# Reading mutations in a nanobody against glucosamine-6-phosphate deaminase

The starting design is a 121-residue nanobody that sits against helices and neighbouring loops of glucosamine-6-phosphate deaminase from Bacillota. Every structure and binding outcome here comes from computation rather than experiment.

Target sequence: MQLYMVEDAENLAKKAADVIQEIIKEKPSAVLGLATGSTPIATYQELIRRFQAGEIDFSQVTTFNLDEYFGLEPKHPQSYHTFMHNHLFNYINVAEENIHIPLGVHKDLGDVEGYCKTFEHFISYCGGIDLQLLGIGNNGHIGFNEPAEQLQAKTHLVRLSEKTLEANARFFSKKEEVPQYAITMGIQTILSAKKIVLLAQGVEKAEIIQKLFQTGITTDIPASFLKLHPDVIVIVDQAAGSLLNCNNKECC

Starting nanobody: QVQLQESGGGLVQAGGSLRLSCTTSGFLSRITLMSWFRQAPGEEREFVGAIMLTNGKIDYADSVKGRFTISRDNAKNTFYLQMNSLKTEDTAVYYCARFASEPGIGLLLVWGQGTQVTVSS

Modelled complex:
Amino acid sequence: MQLYMVEDAENLAKKAADVIQEIIKEKPSAVLGLATGSTPIATYQELIRRFQAGEIDFSQVTTFNLDEYFGLEPKHPQSYHTFMHNHLFNYINVAEENIHIPLGVHKDLGDVEGYCKTFEHFISYCGGIDLQLLGIGNNGHIGFNEPAEQLQAKTHLVRLSEKTLEANARFFSKKEEVPQYAITMGIQTILSAKKIVLLAQGVEKAEIIQKLFQTGITTDIPASFLKLHPDVIVIVDQAAGSLLNCNNKECC
Amino acid sequence: QVQLQESGGGLVQAGGSLRLSCTTSGFLSRITLMSWFRQAPGEEREFVGAIMLTNGKIDYADSVKGRFTISRDNAKNTFYLQMNSLKTEDTAVYYCARFASEPGIGLLLVWGQGTQVTVSS
Repeated sequence: MQLYMVEDAENLAKKAADVIQEIIKEKPSAVLGLATGSTPIATYQELIRRFQAGEIDFSQVTTFNLDEYFGLEPKHPQSYHTFMHNHLFNYINVAEENIHIPLGVHKDLGDVEGYCKTFEHFISYCGGIDLQLLGIGNNGHIGFNEPAEQLQAKTHLVRLSEKTLEANARFFSKKEEVPQYAITMGIQTILSAKKIVLLAQGVEKAEIIQKLFQTGITTDIPASFLKLHPDVIVIVDQAAGSLLNCNNKECC
Repeated sequence: QVQLQESGGGLVQAGGSLRLSCTTSGFLSRITLMSWFRQAPGEEREFVGAIMLTNGKIDYADSVKGRFTISRDNAKNTFYLQMNSLKTEDTAVYYCARFASEPGIGLLLVWGQGTQVTVSS
């Protein structure tokens, strides 16, 4: 894992966009793995700015999203389908047929298992993911791969933690409307990308970033499995990197 | 909405051959994966093979490689599974599946209703 500590969230977004732009420049048909959450929003705004300035062409790019809530229609305001369109896809020239966001609505559990297996094959047939963009949870999760005794290798249905249910509850009118499950890429699915870019910003990420660089590989910190990958870039702002020891080259 | 209809199943002796057809209706984008799966009673659905329409790439499960062949007829919107050297363990319901993103929906998997293949010893 190679660390870049940048001054602030704006420079984090610019650095992430530099990496993404270079991948697309080298391969106009690049396959990008994309994330939701607050951390990538500024990166997406910078990509939009570069597209509008004529610096990036997304017309042949393919995208895959890490996850989607189970039980939410695509048009639901809280779906990741809606998130991605509101924050990126409505403002760039990626073709809709090239946008691959997991579907959260399924008729039964058998359909979900077949869906997840087919999703894995589909990524492979698209040539695999060239660059996977990731955020990290305060507990070290990536996607919905939460700390656990065991982690799943492939794309799967996962039950959301009580903390996630509580954090999500404010976005729904009724408690029973809060998604209980999600479909998420597994650890091997994420590690199969050719390049991984992990973003972390803000002081609330400082402790988990410190642990990530000090720990071995453990299921207690799902992001620690990224240490198995030969090409991982970690980009942090000064707040998220505030607990790192700059005298240790692996931490700085 | 895309609809899928399998046909060509039936009873066949071990060592025999059978050709399954999957006819599609509705729009097929170029970035579409057409797959064959099978399911024996009490088992999970098992991947058999797939073709990616964009680049024509075809892959097979190890258990059928060399015996089964996937092909397509774009003029008829039909995909085929040619099954040769059939074994009793190939007995299953065979499903055609289409996997692609649709505008306003996302990445959608559509299954056919399945066709029974029975291989007798």

Numbering runs sequentially along each chain, with no antibody scheme. The binder's CDR1 lays Ile31 and Leu33 against target Phe122, while its CDR2 gathers Ala50, Met52, Lys57 and Asp59 around target Tyr125. From CDR3, Phe99 and Leu107 meet target Tyr115, Phe119 and Phe122, and binder Ser101 hydrogen-bonds to a target loop.

Each mutant is made from the best design so far, and its mutations carry forward only if it improves on that design.

## 1. Ala50Leu/Lys57Leu

Problem: What does Ala50Leu/Lys57Leu do to predicted affinity for the target?

Solution: It lowers it sharply. Both original CDR2 residues rest against target Tyr125, and the mutant has no reliably modelled position on the target. Leucine may be too large for the alanine's space, but the two mutations cannot be judged separately here.

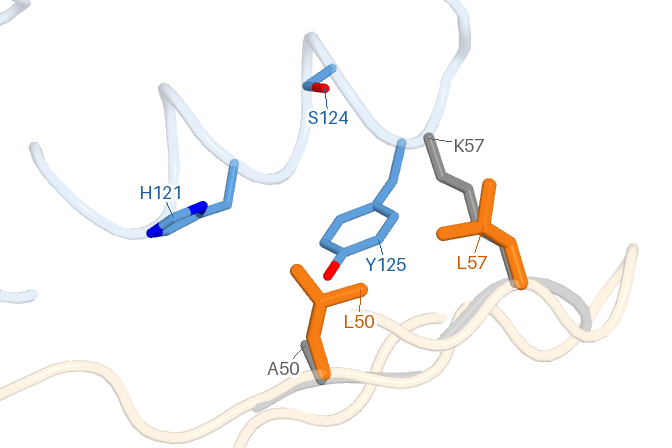
Ala50Leu/Lys57Leu is overlaid on the earlier pose, with old side chains gray, new ones orange, and target His121, Ser124 and Tyr125 blue. In every panel, a dashed line is a polar contact in that particular model; the text goes by what most predictions agree on, which may be fewer bonds.

## 2. Ile105Val

Problem: Is the predicted effect of Ile105Val on affinity enhancing, neutral or detrimental?

Solution: Neutral, so isoleucine stays. This CDR3 residue only grazes target Pro74, His81 and Leu103, and valine does the same. Trimming a carbon from such a peripheral side chain probably changes little buried surface.

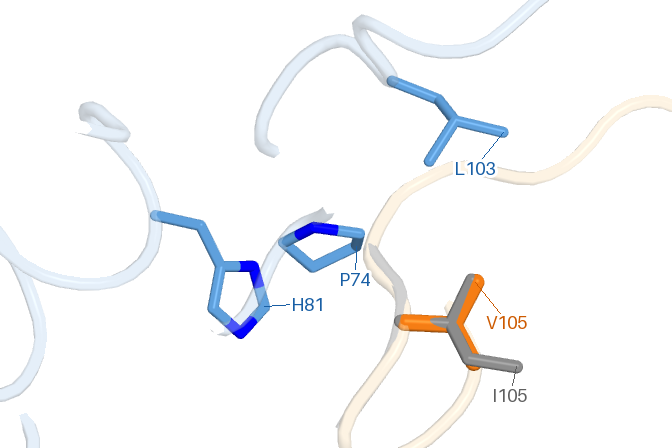
Ile105Val is shown beside target Pro74, His81 and Leu103.

## 3. Pro103Tyr

Problem: True or false: Pro103Tyr is predicted to outperform the best design so far in binding.

Solution: False, the two roughly tie, and proline stays. Either side chain at this CDR3 position leans on target Glu96. Tyrosine's ring and hydroxyl find no additional partner, which may explain why the extra size earns nothing.

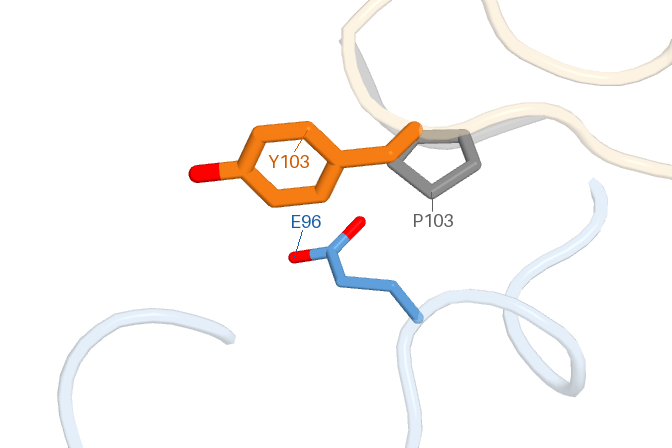
Pro103Tyr is shown beside target Glu96.

## 4. Ile31Met

Problem: Does Ile31Met cost us anything in predicted binding?

Solution: No, predicted binding improves, and Met31 carries forward. In CDR1, isoleucine touches target Asn98 and Phe122, whereas methionine lies against target His100. Its longer, unbranched chain plausibly reaches this loop more comfortably while keeping the position hydrophobic.

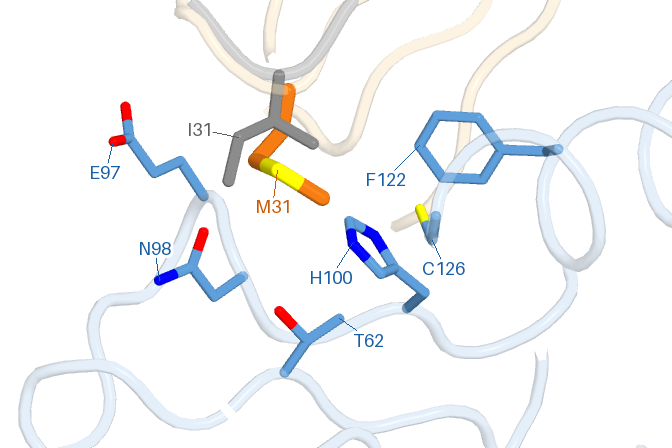
Ile31Met is shown with target Asn98, His100 and Phe122.

## 5. Ala50Leu/Ser101Tyr

Problem: Is predicted binding lost with Ala50Leu/Ser101Tyr?

Solution: Yes, it declines steeply, and no dependable complex emerges. Beforehand, binder Ala50 touches target Tyr125, while Ser101 in CDR3 contacts target Glu97 and hydrogen-bonds to target His100 and the Ile99 backbone. Tyrosine holds its hydroxyl much farther out and probably cannot reproduce those bonds, though the leucine could also be responsible.

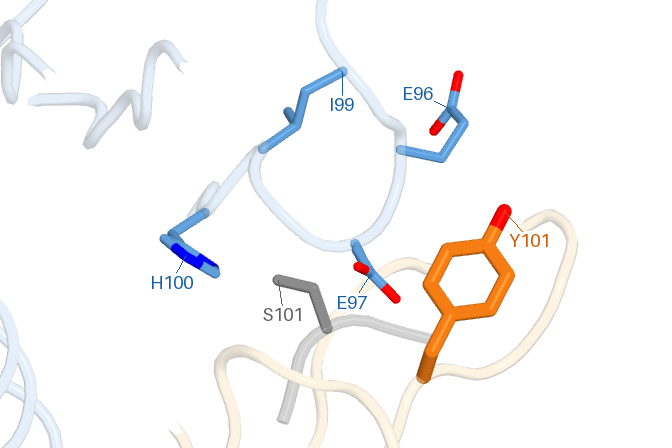
Ser101Tyr is overlaid on the earlier pose near target Glu97, Ile99 and His100.

## 6. Ala50Val

Problem: Judge the Ala50Val mutant: does modelled binding drop?

Solution: Yes, it drops. Valine touches target Tyr125 as alanine does, but binder Asn55 and Asp59 lose their backbone-mediated hydrogen bonds with that tyrosine. The branched side chain seems to disturb the fit of CDR2. A mutation can keep its own contact while costing its neighbours theirs.

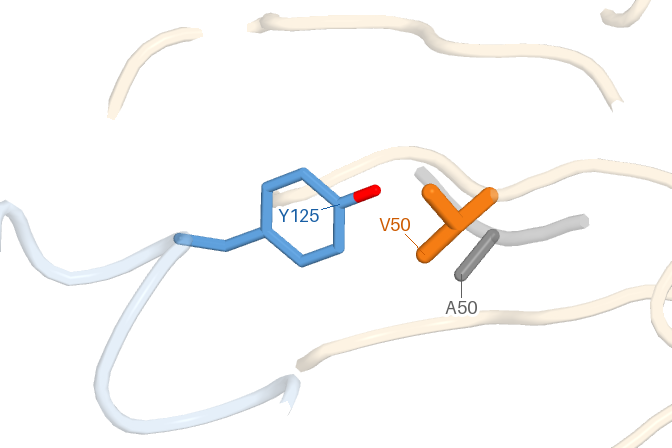
Ala50Val is shown beside target Tyr125.

## 7. Asp59Tyr/Ser101Pro/Leu109Phe

Problem: What does Asp59Tyr/Ser101Pro/Leu109Phe do to expected affinity?

Solution: It lowers it greatly, leaving the nanobody's placement uncertain. In the best design so far, Asp59 in CDR2 bonds with target Tyr125, binder Ser101 bonds with target Ile99 and His100, and Leu109 in CDR3 touches target Tyr115. Proline removes a hydroxyl and constrains the backbone, while both aromatic replacements add bulk. Any of these could contribute.

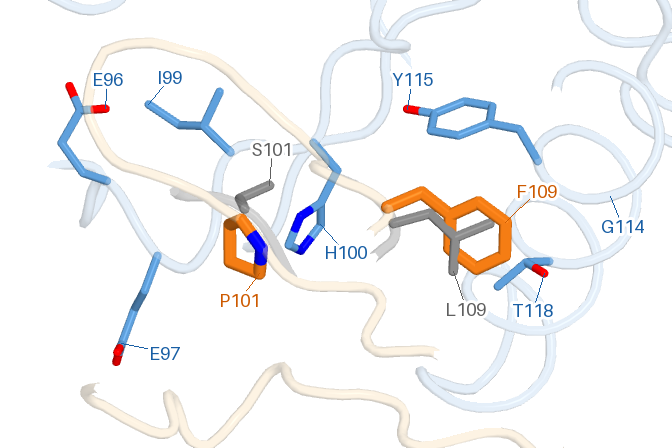
Ser101Pro and Leu109Phe are shown with target Ile99, His100, Tyr115 and Thr118.

## 8. Met52Leu/Lys57Arg

Problem: Classify the computed effect of Met52Leu/Lys57Arg on affinity: enhancing, neutral or detrimental?

Solution: Enhancing, so both CDR2 mutations join Met31. Leucine keeps methionine's contacts with target Phe122 and Tyr125 and adds Cys126. Arginine lies along target Tyr125 as lysine does, and also hydrogen-bonds to the target's Ser124 backbone.

Elsewhere, binder Met31 moves from target His100 to Phe122, framework Glu44 gains a salt bridge with target Lys117, and binder Ala50 gains a backbone hydrogen bond to target Tyr125. Snugger hydrophobic packing and the added polar contacts may both help, but neither mutation is tested alone.

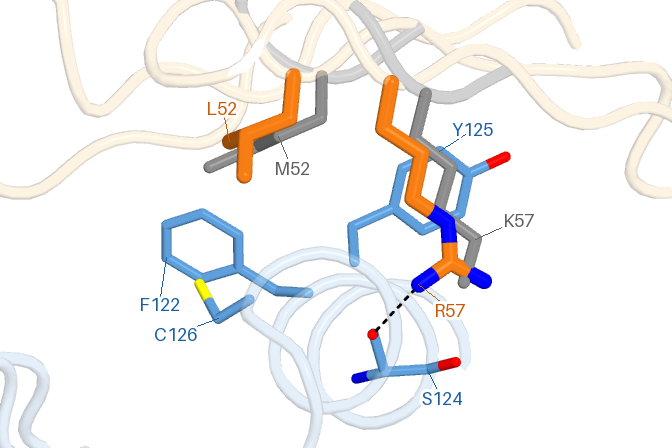
Met52Leu/Lys57Arg is shown with target Phe122, Ser124, Tyr125 and Cys126.

## 9. Ala50Trp/Gly106Asn

Problem: True or false: Ala50Trp/Gly106Asn is expected to bind better than the best design so far.

Solution: False, it is expected to bind far worse, and its docking is unresolved. Binder Ala50 sits against target Tyr125 and bonds to it through the backbone, so tryptophan probably crowds the site. Gly106 in CDR3 merely brushes target His81, although replacing glycine could restrict the loop's shape.

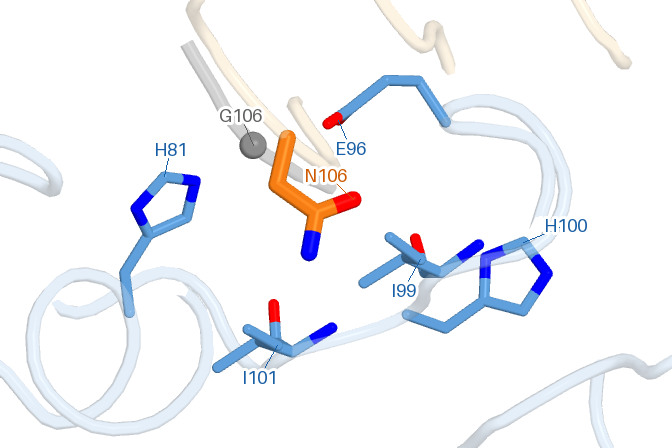
Gly106Asn is shown with target His81, His100 and Ile101.

## 10. Ala50Phe

Problem: Does Ala50Phe cost us anything in modelled binding?

Solution: Yes, a great deal. Alanine's close fit against target Tyr125 gives way to a complex that cannot be modelled with confidence. Together with valine, this single mutation suggests that binder position 50 has little spare room. The leucine and tryptophan combinations fit that reading.

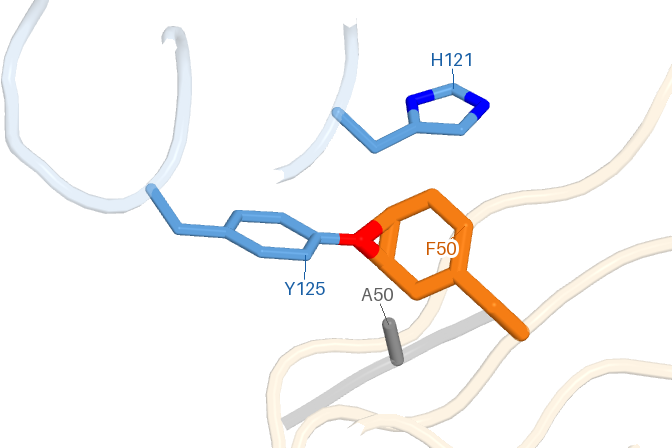
Ala50Phe is shown beside target His121 and Tyr125.

## 11. Met31Phe

Problem: Is predicted binding lost with Met31Phe?

Solution: Yes, it declines. The CDR1 methionine touches target Phe122, whereas phenylalanine meets target Thr62, Asn98, His100 and Cys126. Binder Leu33 also loses contact with target His121. Touching more residues need not mean fitting better: flexible methionine may suit this space more than either a rigid ring or branched isoleucine.

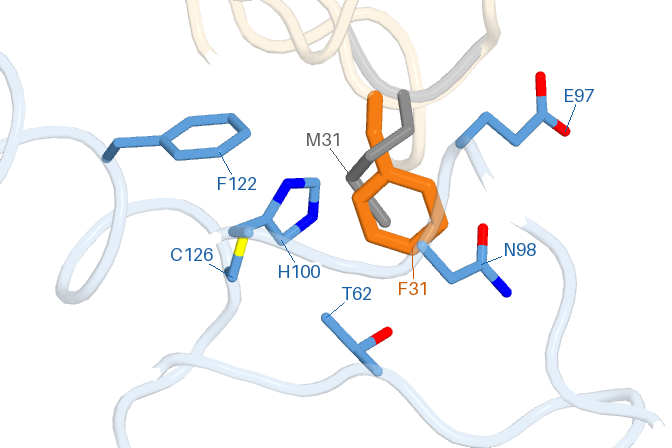
Met31Phe is shown with target Thr62, Asn98, His100, Phe122 and Cys126.

## 12. Met34Ile/Arg57Tyr/Ser101Thr

Problem: Judge Met34Ile/Arg57Tyr/Ser101Thr: does computed binding drop?

Solution: No, it climbs, and all three mutations carry forward. Position 34 in CDR1 has no consistent target contact with either side chain. Binder Tyr57 gives up arginine's bond to target Ser124 but stays against Tyr125. Binder Thr101 preserves serine's contact with target Glu97 and its bonds to Ile99 and His100, while adding a methyl group.

Binder Met31 and Leu107 gain packing against target His100 and Ile101 respectively, and binder Asp59 gains a hydrogen bond to target Tyr125. The binder's Leu33 contact with target His121, its Glu44 salt bridge and its Ala50 backbone bond disappear. Better packing may outweigh these losses, but no single mutation can claim the gain.

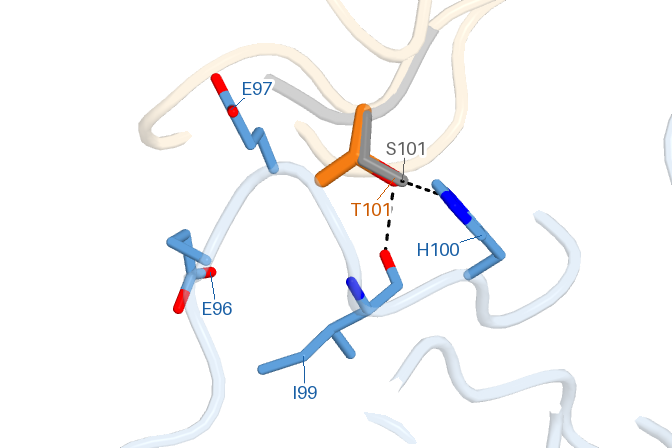
Ser101Thr is shown with target Glu97, Ile99 and His100.

## 13. Phe99Trp/Ile105Tyr

Problem: What does Phe99Trp/Ile105Tyr do to predicted affinity?

Solution: It lowers it severely, with no trustworthy bound arrangement. Phe99 in CDR3 nestles among target Tyr115, Thr118, Phe119 and Phe122, while binder Ile105 only skims target Pro74 and Leu103. Tryptophan may overfill that aromatic patch, although the tyrosine's role remains unknown.

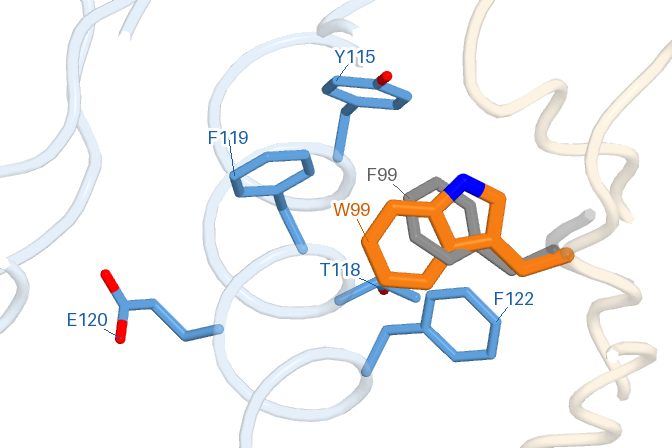
Phe99Trp is shown with target Tyr115, Thr118, Phe119 and Phe122.

## 14. Leu33Asn/Gly104Glu

Problem: Is Leu33Asn/Gly104Glu enhancing, neutral or detrimental for modelled affinity?

Solution: Strongly detrimental, and the mutant finds no convincing seat. Leu33 in CDR1 lies against target Phe122 and Tyr125, rings that polar asparagine probably suits poorly. Gly104 in CDR3 has only a glancing contact with target Lys75. Glutamate offers a complementary charge there but reduces backbone freedom, so it may share the blame.

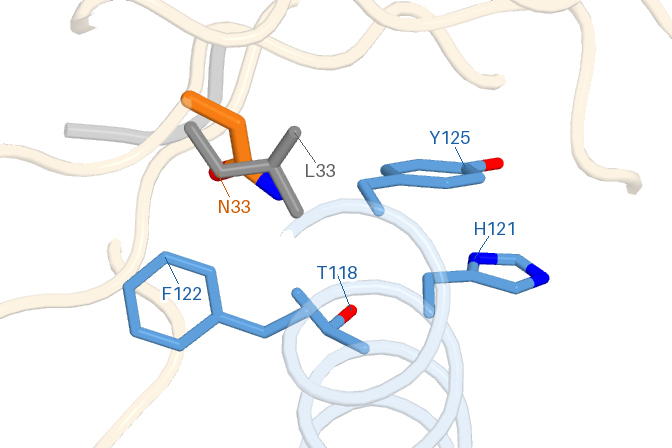
Leu33Asn is overlaid on the earlier pose near target His121, Phe122 and Tyr125.

## 15. Leu33Trp/Asp59Tyr

Problem: True or false: Leu33Trp/Asp59Tyr beats the best design so far in predicted binding.

Solution: False, it falls far short. Tryptophan keeps leucine's contacts with target Phe122 and Tyr125 and adds His121. Binder Tyr59 still touches target Tyr125 but lacks aspartate's hydrogen bond, and binder Asn55 loses its bond to that residue's backbone. Together, the larger rings appear to disrupt the polar contacts of CDR2.

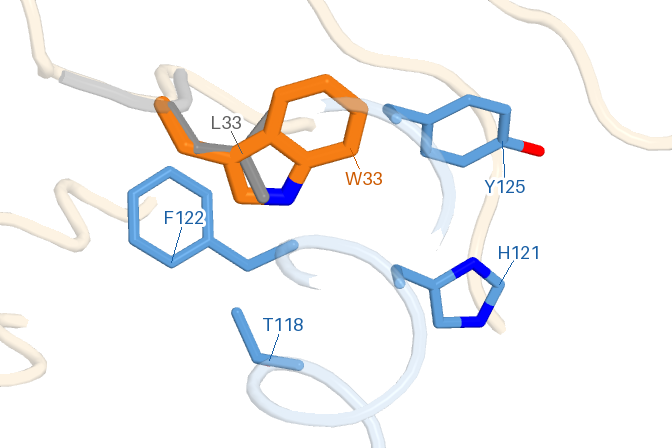
Leu33Trp is shown with target His121, Phe122 and Tyr125.

## 16. Leu52Val/Asp59Thr

Problem: Does Leu52Val/Asp59Thr cost us anything in expected binding?

Solution: Yes, expected binding weakens. In CDR2, the shorter valine retains target Tyr125 but no longer reaches Phe122 or Cys126. Threonine touches target Tyr125 without aspartate's hydrogen bond, and binder Leu33 loses contact with that tyrosine. New contacts from binder Met31 to target Thr62 and Cys126, and from binder Leu109 to target Thr118, apparently do not compensate.

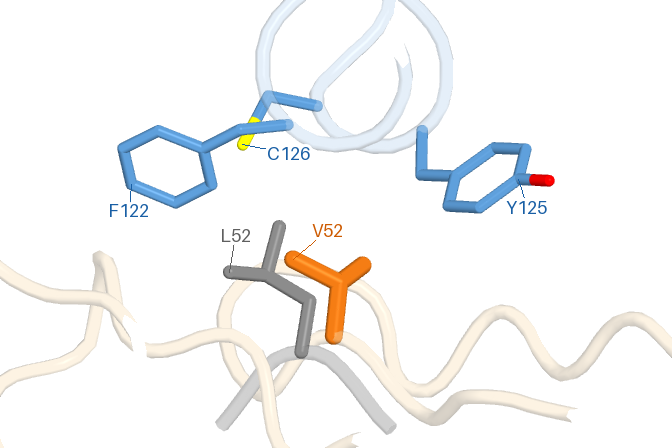
Leu52Val is shown with target Phe122, Tyr125 and Cys126.

## What the target wants from a binder

The best design overall is mutant 12, which differs from the start by Ile31Met/Met34Ile/Met52Leu/Lys57Tyr/Ser101Thr. It is predicted to bind far better than the starting nanobody, with a confidently modelled interface.

Final sequence: QVQLQESGGGLVQAGGSLRLSCTTSGFLSRMTLISWFRQAPGEEREFVGAILLTNGYIDYADSVKGRFTISRDNAKNTFYLQMNSLKTEDTAVYYCARFATEPGIGLLLVWGQGTQVTVSS

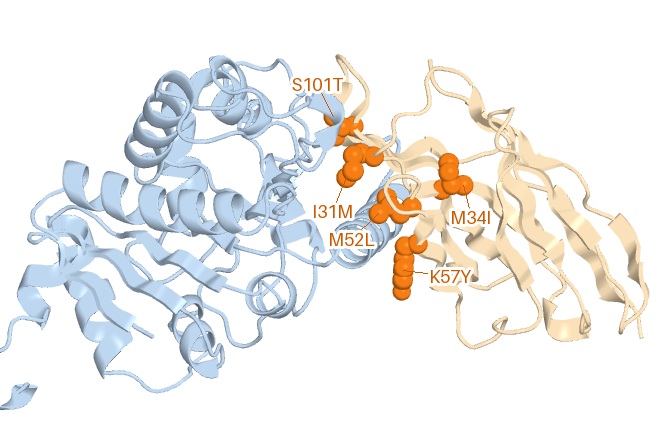
The final complex shows the target in pale blue and the binder in pale orange, with side chains that differ from the start as orange spheres.

The predictions favor closely fitted hydrophobic side chains over the target helix bearing Tyr115, Phe119, Phe122 and Tyr125. The binder supplies these through flexible Met31, aromatic Phe99, and leucines at 33, 52, 107 and 109. Around target Tyr125, the favored binder has a small Ala50, a packing residue such as Tyr57, and hydrogen bonds from Asn55 and Asp59. At binder position 101, a short hydroxyl-bearing side chain suits the target's Ile99 and His100.

The predictions most clearly disfavor enlarging binder Ala50 or putting phenylalanine at 31. Combined mutations also caution against tryptophan at 33 or 99, asparagine at 33, valine at 52, replacing Asp59, and tyrosine or proline at 101. Tyrosine at 103 and valine at 105 are tolerated without benefit. Overall, the predictions favor modest adjustments in shape that preserve the surrounding hydrogen bonds over simply adding bulk.